Side-chain changes in a minibinder for a nuclear transport factor 2 family protein

The starting design was a helical minibinder of 77 residues, modelled with its first two helices lying across the strands and adjoining loops of a nuclear transport factor 2 family protein from Gammaproteobacteria. All structures and outcomes here came from computer prediction, not from experiment.

Target sequence: MFRLLRYTPLLALFLLAGCGPDASIEDQVKGRIASMELAGENGERANFMAHVATGFGAQQGQMTRDDFRRFMFLQMNQRRRIQAQLFPITVTVQSANLAEARFKALVTGGGAGWFPAEGQLFNITTQWSFEDGEWMLWQADWEPIGP

Starting design: DDEKEEKRFLKDLKAFHSLVEKIKDSDDDDKKEQFIEIFNYFINKNPDLIKKHPDSKFIKKALRILYKILDILKKND

Folding the sequences together gives this model.
């Protein structure tokens, strides 16, 4: 019994050092954004939408999840592949279950609806919630920088 | 590859050129400042790509577009 107590600090150190990766909330959210960028560029619709919460809304709620899916499908199905150059992402951790990520993006390709094929700069704000062990996108809002 | 990286850089640079042509006549100084900040970050992100082969077809195209953008930014300063 006393042998277990003497090893407790070593177990705590060993668990902290060897328990596998515990990415910060910031890193997890950034990783999700990077995965969505890659899926969008590769036209992987299911992989892209897997990050998007059931209750998702875009553009202050003016776009439902289904509206957003259809919009992104149109961009991915264009002759010119949609691509995004992401600029540094600022993550604000609001709680263990809520985070906001803000960044700028240059979006090129697509060419249907709101994304001109020659390119547009955006300010992007995203809201993330931790749902059933995963960070899920539940709101996205974008505003053009320029015309 | 370098070829894919170069094509993506040129695509993005052409997009910046198209955008600056549209923003140059705007009265919105905040949008102009945001453009300049983002463009500077983009140019400084991968200096090695620009320096690899100074006589290459890629670099000649890239520099031509870059100077057009910089000329517009100077005139609207």
């Amino acid at each position: 019994m006393f042998r277990l107590l003497r090893y407790t600090p070593l177990l705590a150190l060993f668990l902290l050092a060897g328990c596998g990766p515990d990415a910060s909330i910031e890193d997890q959210v950034k990783g999700r954004i990077a995965s969505m960028e890659l899926a969008g560029e590769n036209g992987e619709r299911a992989n892209f939408m897997a990050h998007v919460a059931t209750g998702f809304g875009a553009q202050q709620g003016q776009m439902t999840r289904d509206d957003f899916r259809r919009f992104m499908f149109l961009q991915m199905n264009q002759r010119r592949r949609i691509q995004a150059q992401l600029f540094p992402i600022t993550v604000t951790v609001q709680s263990a279950n809520l985070a906001e990520a803000r960044f700028k993006a240059l979006v090129t390709g697509g060419g249907a609806g709101w994304f001109p094929a020659e390119g547009q700069l955006f300010n992007i704000t995203t809201q993330w919630s931790f749902e059933d062990g995963e960070w899920m996108l539940w709101q996205a809002d974008w505003e053009p920088i320029g015309p | 590859d370098d070829e894919k990286e170069e094509k993506r850089f040129l695509k993005d640079l052409k997009a910046f050129h198209s955008l600056v042509e549209k923003i140059k006549d705007s009265d919105d100084d905040d949008k102009k400042e945001q453009f300049i900040e983002i463009f500077n970050y983009f140019i400084n992100k991968n200096p090695d790509l620009i320096k690899k082969h100074p006589d290459s077809k890629f670099i000649k195209k890239a520099l031509r577009i870059l100077y057009k953008i910089l000329d517009i930014l100077k005139k609207n300063d």

On the binder's first helix, Arg8 and Lys11 made polar contacts, while Asp12, Ala15 and Phe16 rested on target Leu106. On the second, Ile38, Tyr41 and Phe42 gathered around target Phe87. Each mutant was made from, and compared with, the best design so far, called the working design. All changes were to the binder.

1. With arginine 8 to methionine, isoleucine 38 to serine, phenylalanine 42 to tryptophan and lysine 45 to glutamate, the mutant was predicted to bind worse. Arg8 had formed salt bridges with target Glu37 and Glu41, which methionine cannot make, and serine lacks the bulk with which Ile38 had covered target Phe87 and Leu121. The binder docked differently, with none of the new residues in steady contact.

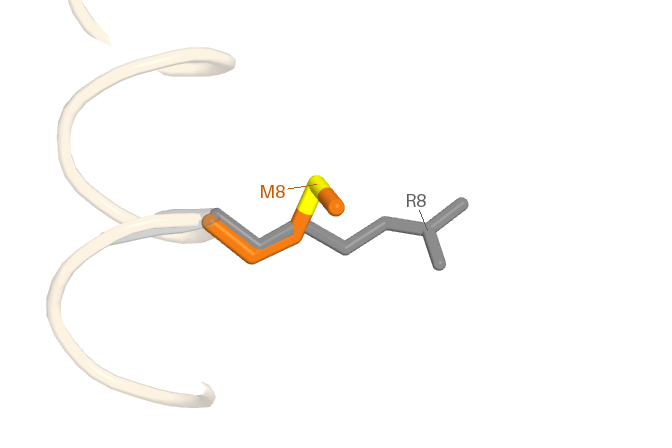
Arginine 8 to methionine, with the old binder overlaid on the new pose and no target residue close enough to draw; close-ups show old side chains in gray, new ones in orange and target residues in blue. In every panel, a dashed line is a polar contact in that particular model; the text goes by what most predictions agree on, which may be fewer bonds.

2. Changing alanine 15 to glutamine and tyrosine 41 to leucine put the mutant behind in the prediction. Ala15 had touched target Leu106, and Tyr41 had lain against target Phe87 and Pro88. The pose changed and both contacts disappeared, perhaps through crowding at position 15 or loss of the ring at 41.

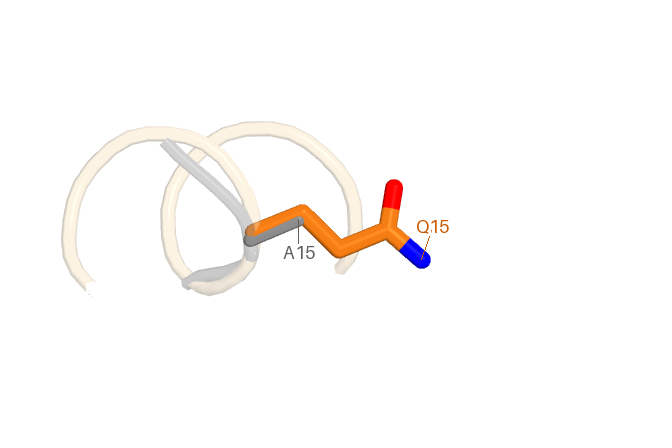
Alanine 15 to glutamine, with the old binder overlaid on the new pose and no target residue within drawing range.

3. Arginine 8 to methionine, aspartate 12 to valine, glutamine 34 to tyrosine and isoleucine 38 to leucine made binding far less likely, by the model. No reliable placement emerged. The mutant gave up the charge of Arg8 and the amide through which Gln34 had hydrogen-bonded to target Lys104 and Asn123, though no one change could be blamed.

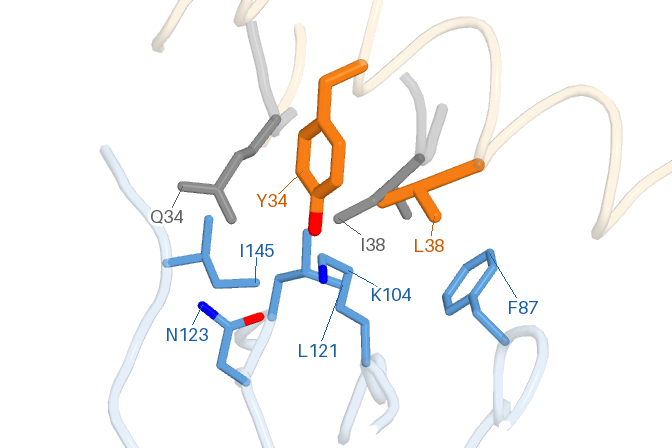
Glutamine 34 to tyrosine and isoleucine 38 to leucine, with target Phe87, Lys104, Leu121, Asn123 and Ile145.

4. Phenylalanine 35 to arginine, alone, was predicted to bind far worse. The ring on the second helix had rested against target Leu121, and without it the model could not position the binder confidently. A charge probably suited this nonpolar spot poorly, and may also have disturbed the binder's own packing.

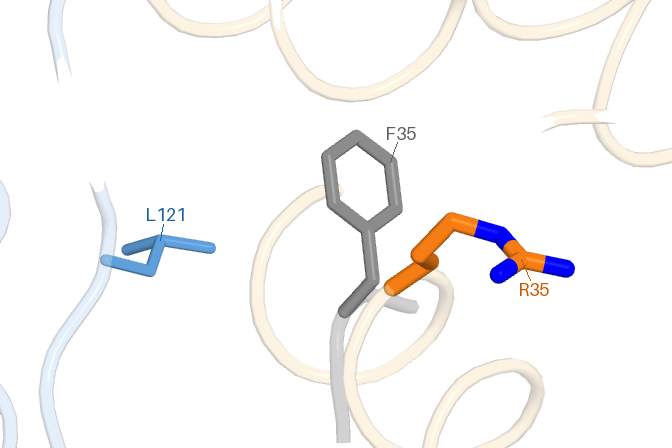
Phenylalanine 35 to arginine, overlaid on the earlier pose, beside target Leu121.

5. Asparagine 76 to histidine left the prediction about level. Neither residue, on the fourth helix, made lasting contact with the target, and the working design stayed as it was.

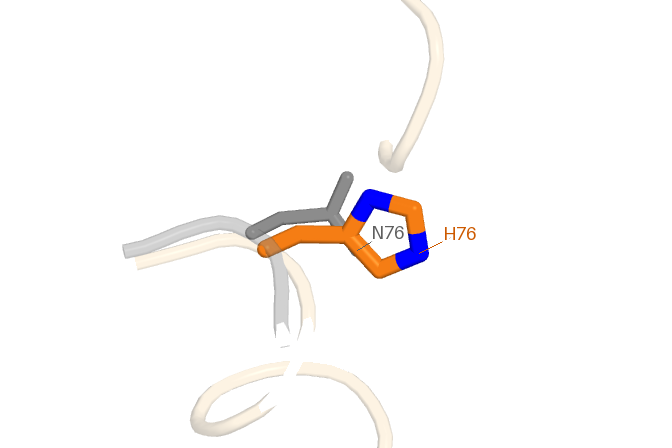
Asparagine 76 to histidine, with no target residue near enough to draw.

6. The mutant carrying arginine 8 to tyrosine, lysine 11 to serine, leucine 19 to histidine and isoleucine 38 to valine came out far behind in the prediction. Its pose was uncertain. Serine was probably too short for the hydrogen bonds Lys11 had made to target Arg81, Gln83 and Thr108. The changes also removed the charge at position 8 and reduced the nonpolar surface offered to target Leu121.

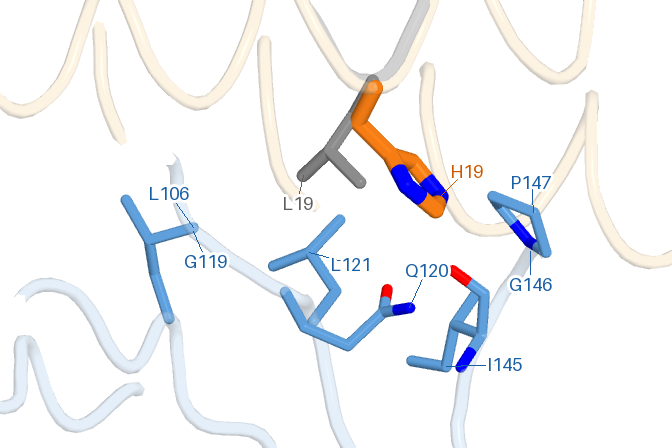
Leucine 19 to histidine, overlaid on the earlier pose, with target Leu106, Gly119 to Leu121 and Ile145 to Pro147.

7. Aspartate 12 to arginine, serine 18 to arginine, isoleucine 23 to phenylalanine and isoleucine 38 to phenylalanine were together predicted to weaken binding greatly. No dependable pose was found. Each change added bulk, which may not have fitted where Asp12 had met target Leu106, Ile23 target Gly146, and Ile38 target Phe87, Lys104 and Leu121.

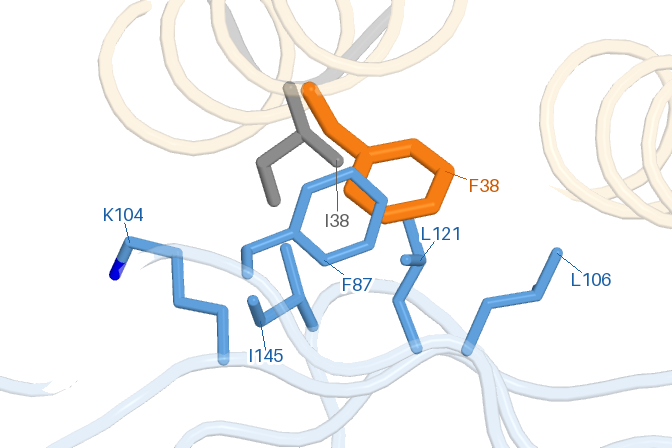
Isoleucine 38 to phenylalanine, overlaid on the earlier pose, with target Phe87, Lys104, Leu106, Leu121 and Ile145.

8. After isoleucine 23 to tyrosine and lysine 45 to threonine, the mutant was much less likely to bind, by the model. The docking again became uncertain. Lys45 had only grazed target Gln85 and Leu86, whereas Ile23 had sat against target Gly146, so a ring at position 23 was the likelier, though unproven, cause.

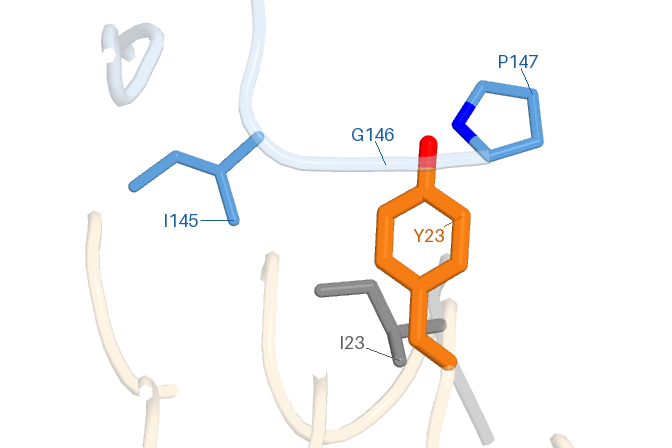
Isoleucine 23 to tyrosine, beside target Ile145, Gly146 and Pro147.

9. Lysine 11 to arginine was predicted to bind better. Arginine kept the hydrogen bonds to target Gln83, Thr108 and the Arg81 backbone, added one to the Thr108 backbone, and lay against target Arg80 and Gln83. Its broad guanidinium group can donate hydrogen bonds in several directions, which apparently outweighed the like charge of Arg80. This became the working design.

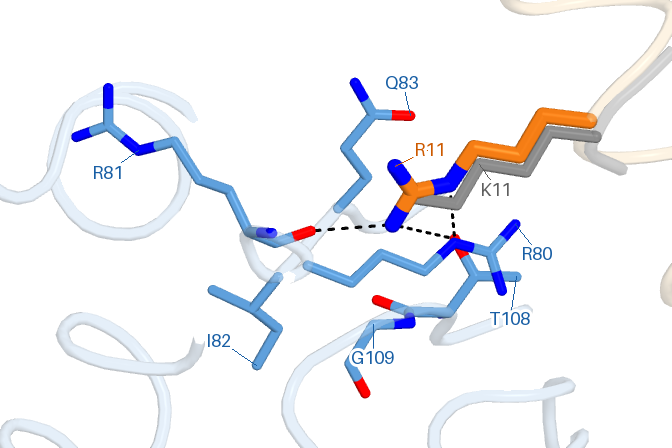
Lysine 11 to arginine, with target Arg80 to Gln83, Thr108 and Gly109.

10. Arginine 8 to tryptophan, arginine 11 to tryptophan, leucine 19 to alanine and lysine 31 to histidine left the mutant far behind in the prediction. The arginines' salt bridges and hydrogen bonds vanished, and the pose shifted, with Trp8 meeting target Arg3 and Trp11 target Ala117. Binder Asp12, Ala15 and Phe16 all left target Leu106, and new polar contacts elsewhere evidently did not compensate.

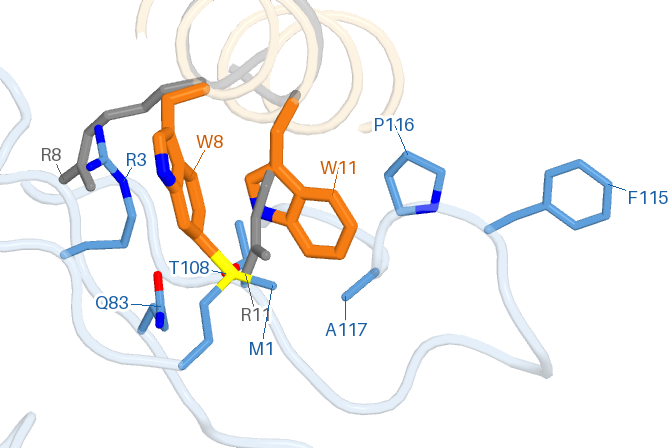
Arginines 8 and 11 to tryptophan, with the old binder overlaid on the new pose, among target Met1, Arg3, Gln83, Thr108 and Phe115 to Ala117.

11. With only alanine 15 to valine, the mutant was predicted to bind far worse. Valine still touched target Leu106 and also reached target Gly119, but binder Arg11 lost its contact with target Arg80 and its bond to the Arg81 backbone. The branched side chain may have wedged the first helix out of its seat.

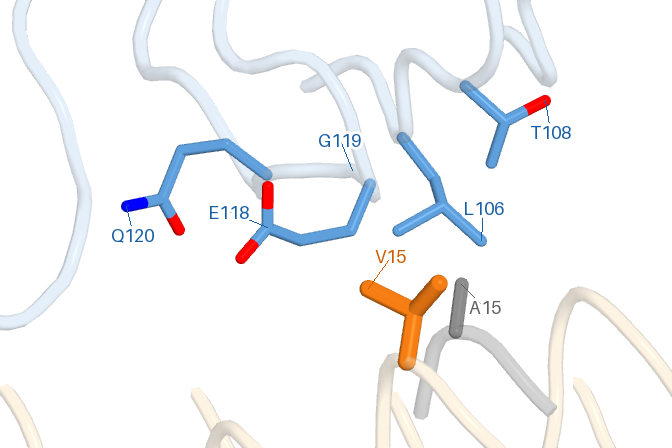
Alanine 15 to valine, with target Leu106, Thr108 and Glu118 to Gln120.

12. Alanine 15 to isoleucine, phenylalanine 35 to isoleucine, tyrosine 41 to asparagine and phenylalanine 42 to tryptophan made binding far less likely, by the model. The binder took another pose, and these positions lost their hold on target Leu106, Leu121, Phe87 and Pro88. Crowding at position 15 could have contributed, as could the altered aromatic face of the second helix.

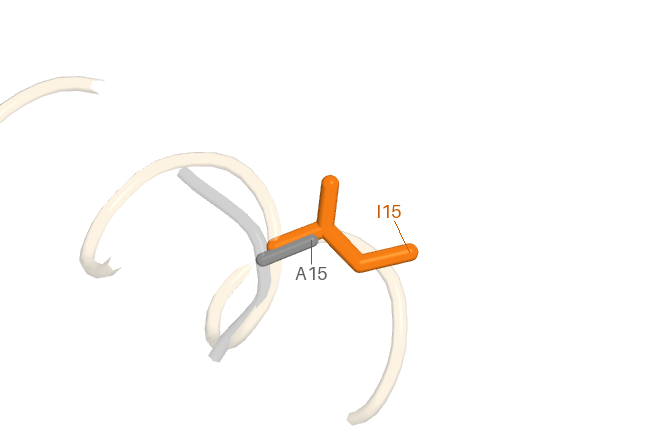
Alanine 15 to isoleucine, with the old binder overlaid on the new pose and no target residue close enough to show.

13. Combining arginine 11 to methionine, phenylalanine 16 to leucine, tyrosine 41 to phenylalanine and phenylalanine 42 to leucine gave much worse predicted binding. Met11 touched target Gln83 but made none of arginine's hydrogen bonds, and Leu16 left target Leu106 and only brushed Leu121. Phe41 and Leu42 still met target Phe87, suggesting that the cost lay mainly in the first helix.

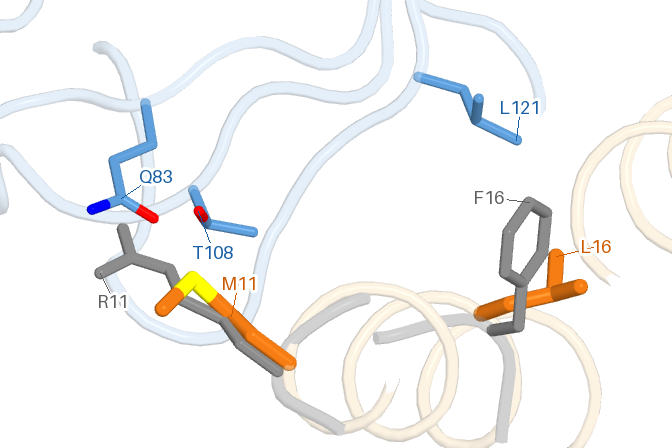
Arginine 11 to methionine and phenylalanine 16 to leucine, with the old binder overlaid on the new pose, near target Gln83, Thr108 and Leu121.

14. With alanine 15 to glycine, lysine 22 to arginine, lysine 31 to alanine and isoleucine 38 to leucine, the mutant came out ahead in the prediction. Position 22 traded a salt bridge with target Glu118 for hydrogen bonds to target Gln120 and the backbones of Gly119 and Pro147. Gly15 touched the target only lightly, Ala31 met target Ile145 instead of Gly146, and Leu38 kept isoleucine's partners. Binder Phe16 reached target Phe87, while Phe35 left target Leu121 and Gln34 lost its bond to target Asn123. The gain could not be assigned to one change, and all four entered the working design.

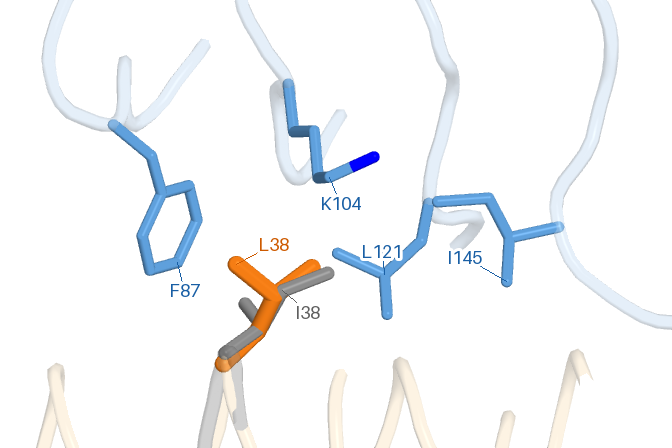
Isoleucine 38 to leucine, with target Phe87, Lys104, Leu121 and Ile145.

15. Aspartate 12 to asparagine with leucine 13 to isoleucine was predicted to improve binding. Asn12 kept the hydrogen bond to target Gln83 and the contact with Leu106 that aspartate had in the working design, and added a bond to target Gln85. An amide both donates and accepts hydrogen bonds, which plausibly suited these glutamines. Ile13 made no steady target contact, though an indirect effect remained possible. Both changes were carried forward.

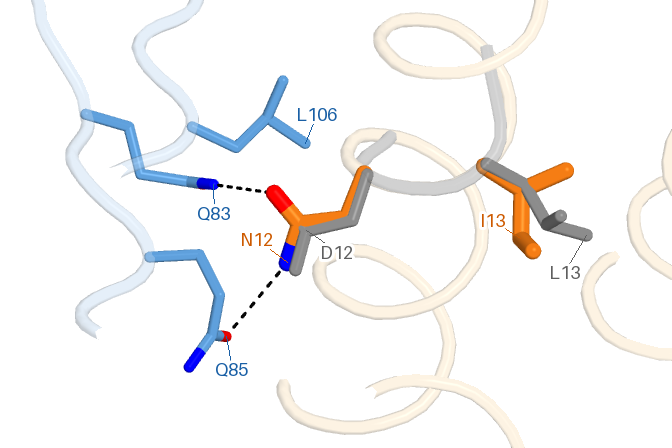
Aspartate 12 to asparagine and leucine 13 to isoleucine, with target Gln83, Gln85 and Leu106.

16. Leucine 70 to glutamine made little difference to predicted binding. This fourth-helix position had no persistent target contact before or after, and the change was not kept.

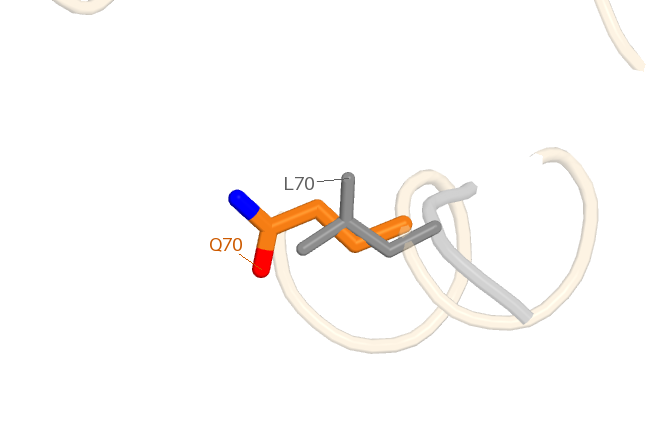
Leucine 70 to glutamine, with no target residue in drawing range.

17. Glycine 15 to alanine came out roughly even in the prediction. The restored methyl group rested on target Leu106, while a few contacts lapsed, including that of binder Phe16 with target Leu121. Glycine was retained, but seemed unlikely to explain the gain in mutant 14.

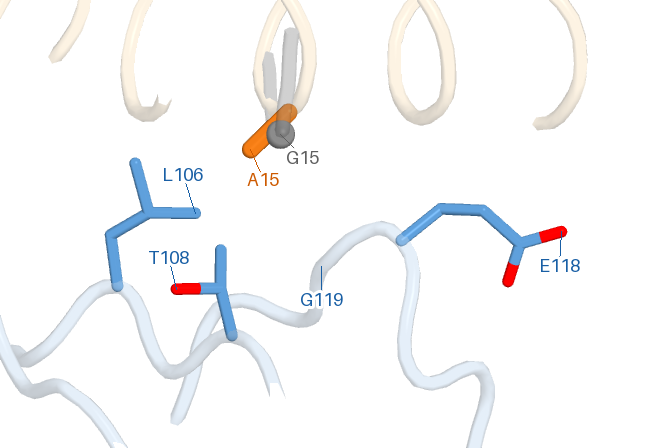
Glycine 15 to alanine, with target Leu106, Thr108, Glu118 and Gly119.

The best design was mutant 15, which carried Arg11, Asn12, Ile13, Gly15, Arg22, Ala31 and Leu38. It was predicted to bind far better than the starting design, with a confidently modelled interface.

Final design: DDEKEEKRFLRNIKGFHSLVERIKDSDDDDAKEQFIELFNYFINKNPDLIKKHPDSKFIKKALRILYKILDILKKND

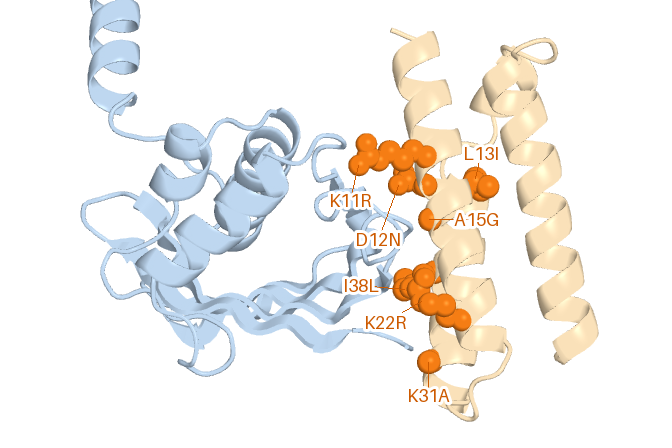
The final complex, with the target pale blue, the binder pale orange and side chains that differ from the start as orange spheres.

The predictions favored polar side chains at both ends of the binder's first helix: Arg8 for target Glu37 and Glu41, Arg11 for target Gln83, Thr108 and the Arg81 backbone, Asn12 for target Gln83 and Gln85, and Arg22 for target Gly119, Gln120 and Pro147. Between them, position 15 did best as glycine or alanine. The target's nonpolar patch of Phe87, Leu106 and Leu121 was covered by binder Phe16, Leu19, Leu38, Tyr41 and Phe42, with Gln34 bonding to target Lys104 alongside. The clearest single-change evidence supported arginine at position 11 and argued against valine at 15 or arginine at 35. Less certainly, since these changes came in groups, the predictions also disfavored losing the positive side chains at 8 and 11 or placing aromatic rings at 23 and 38.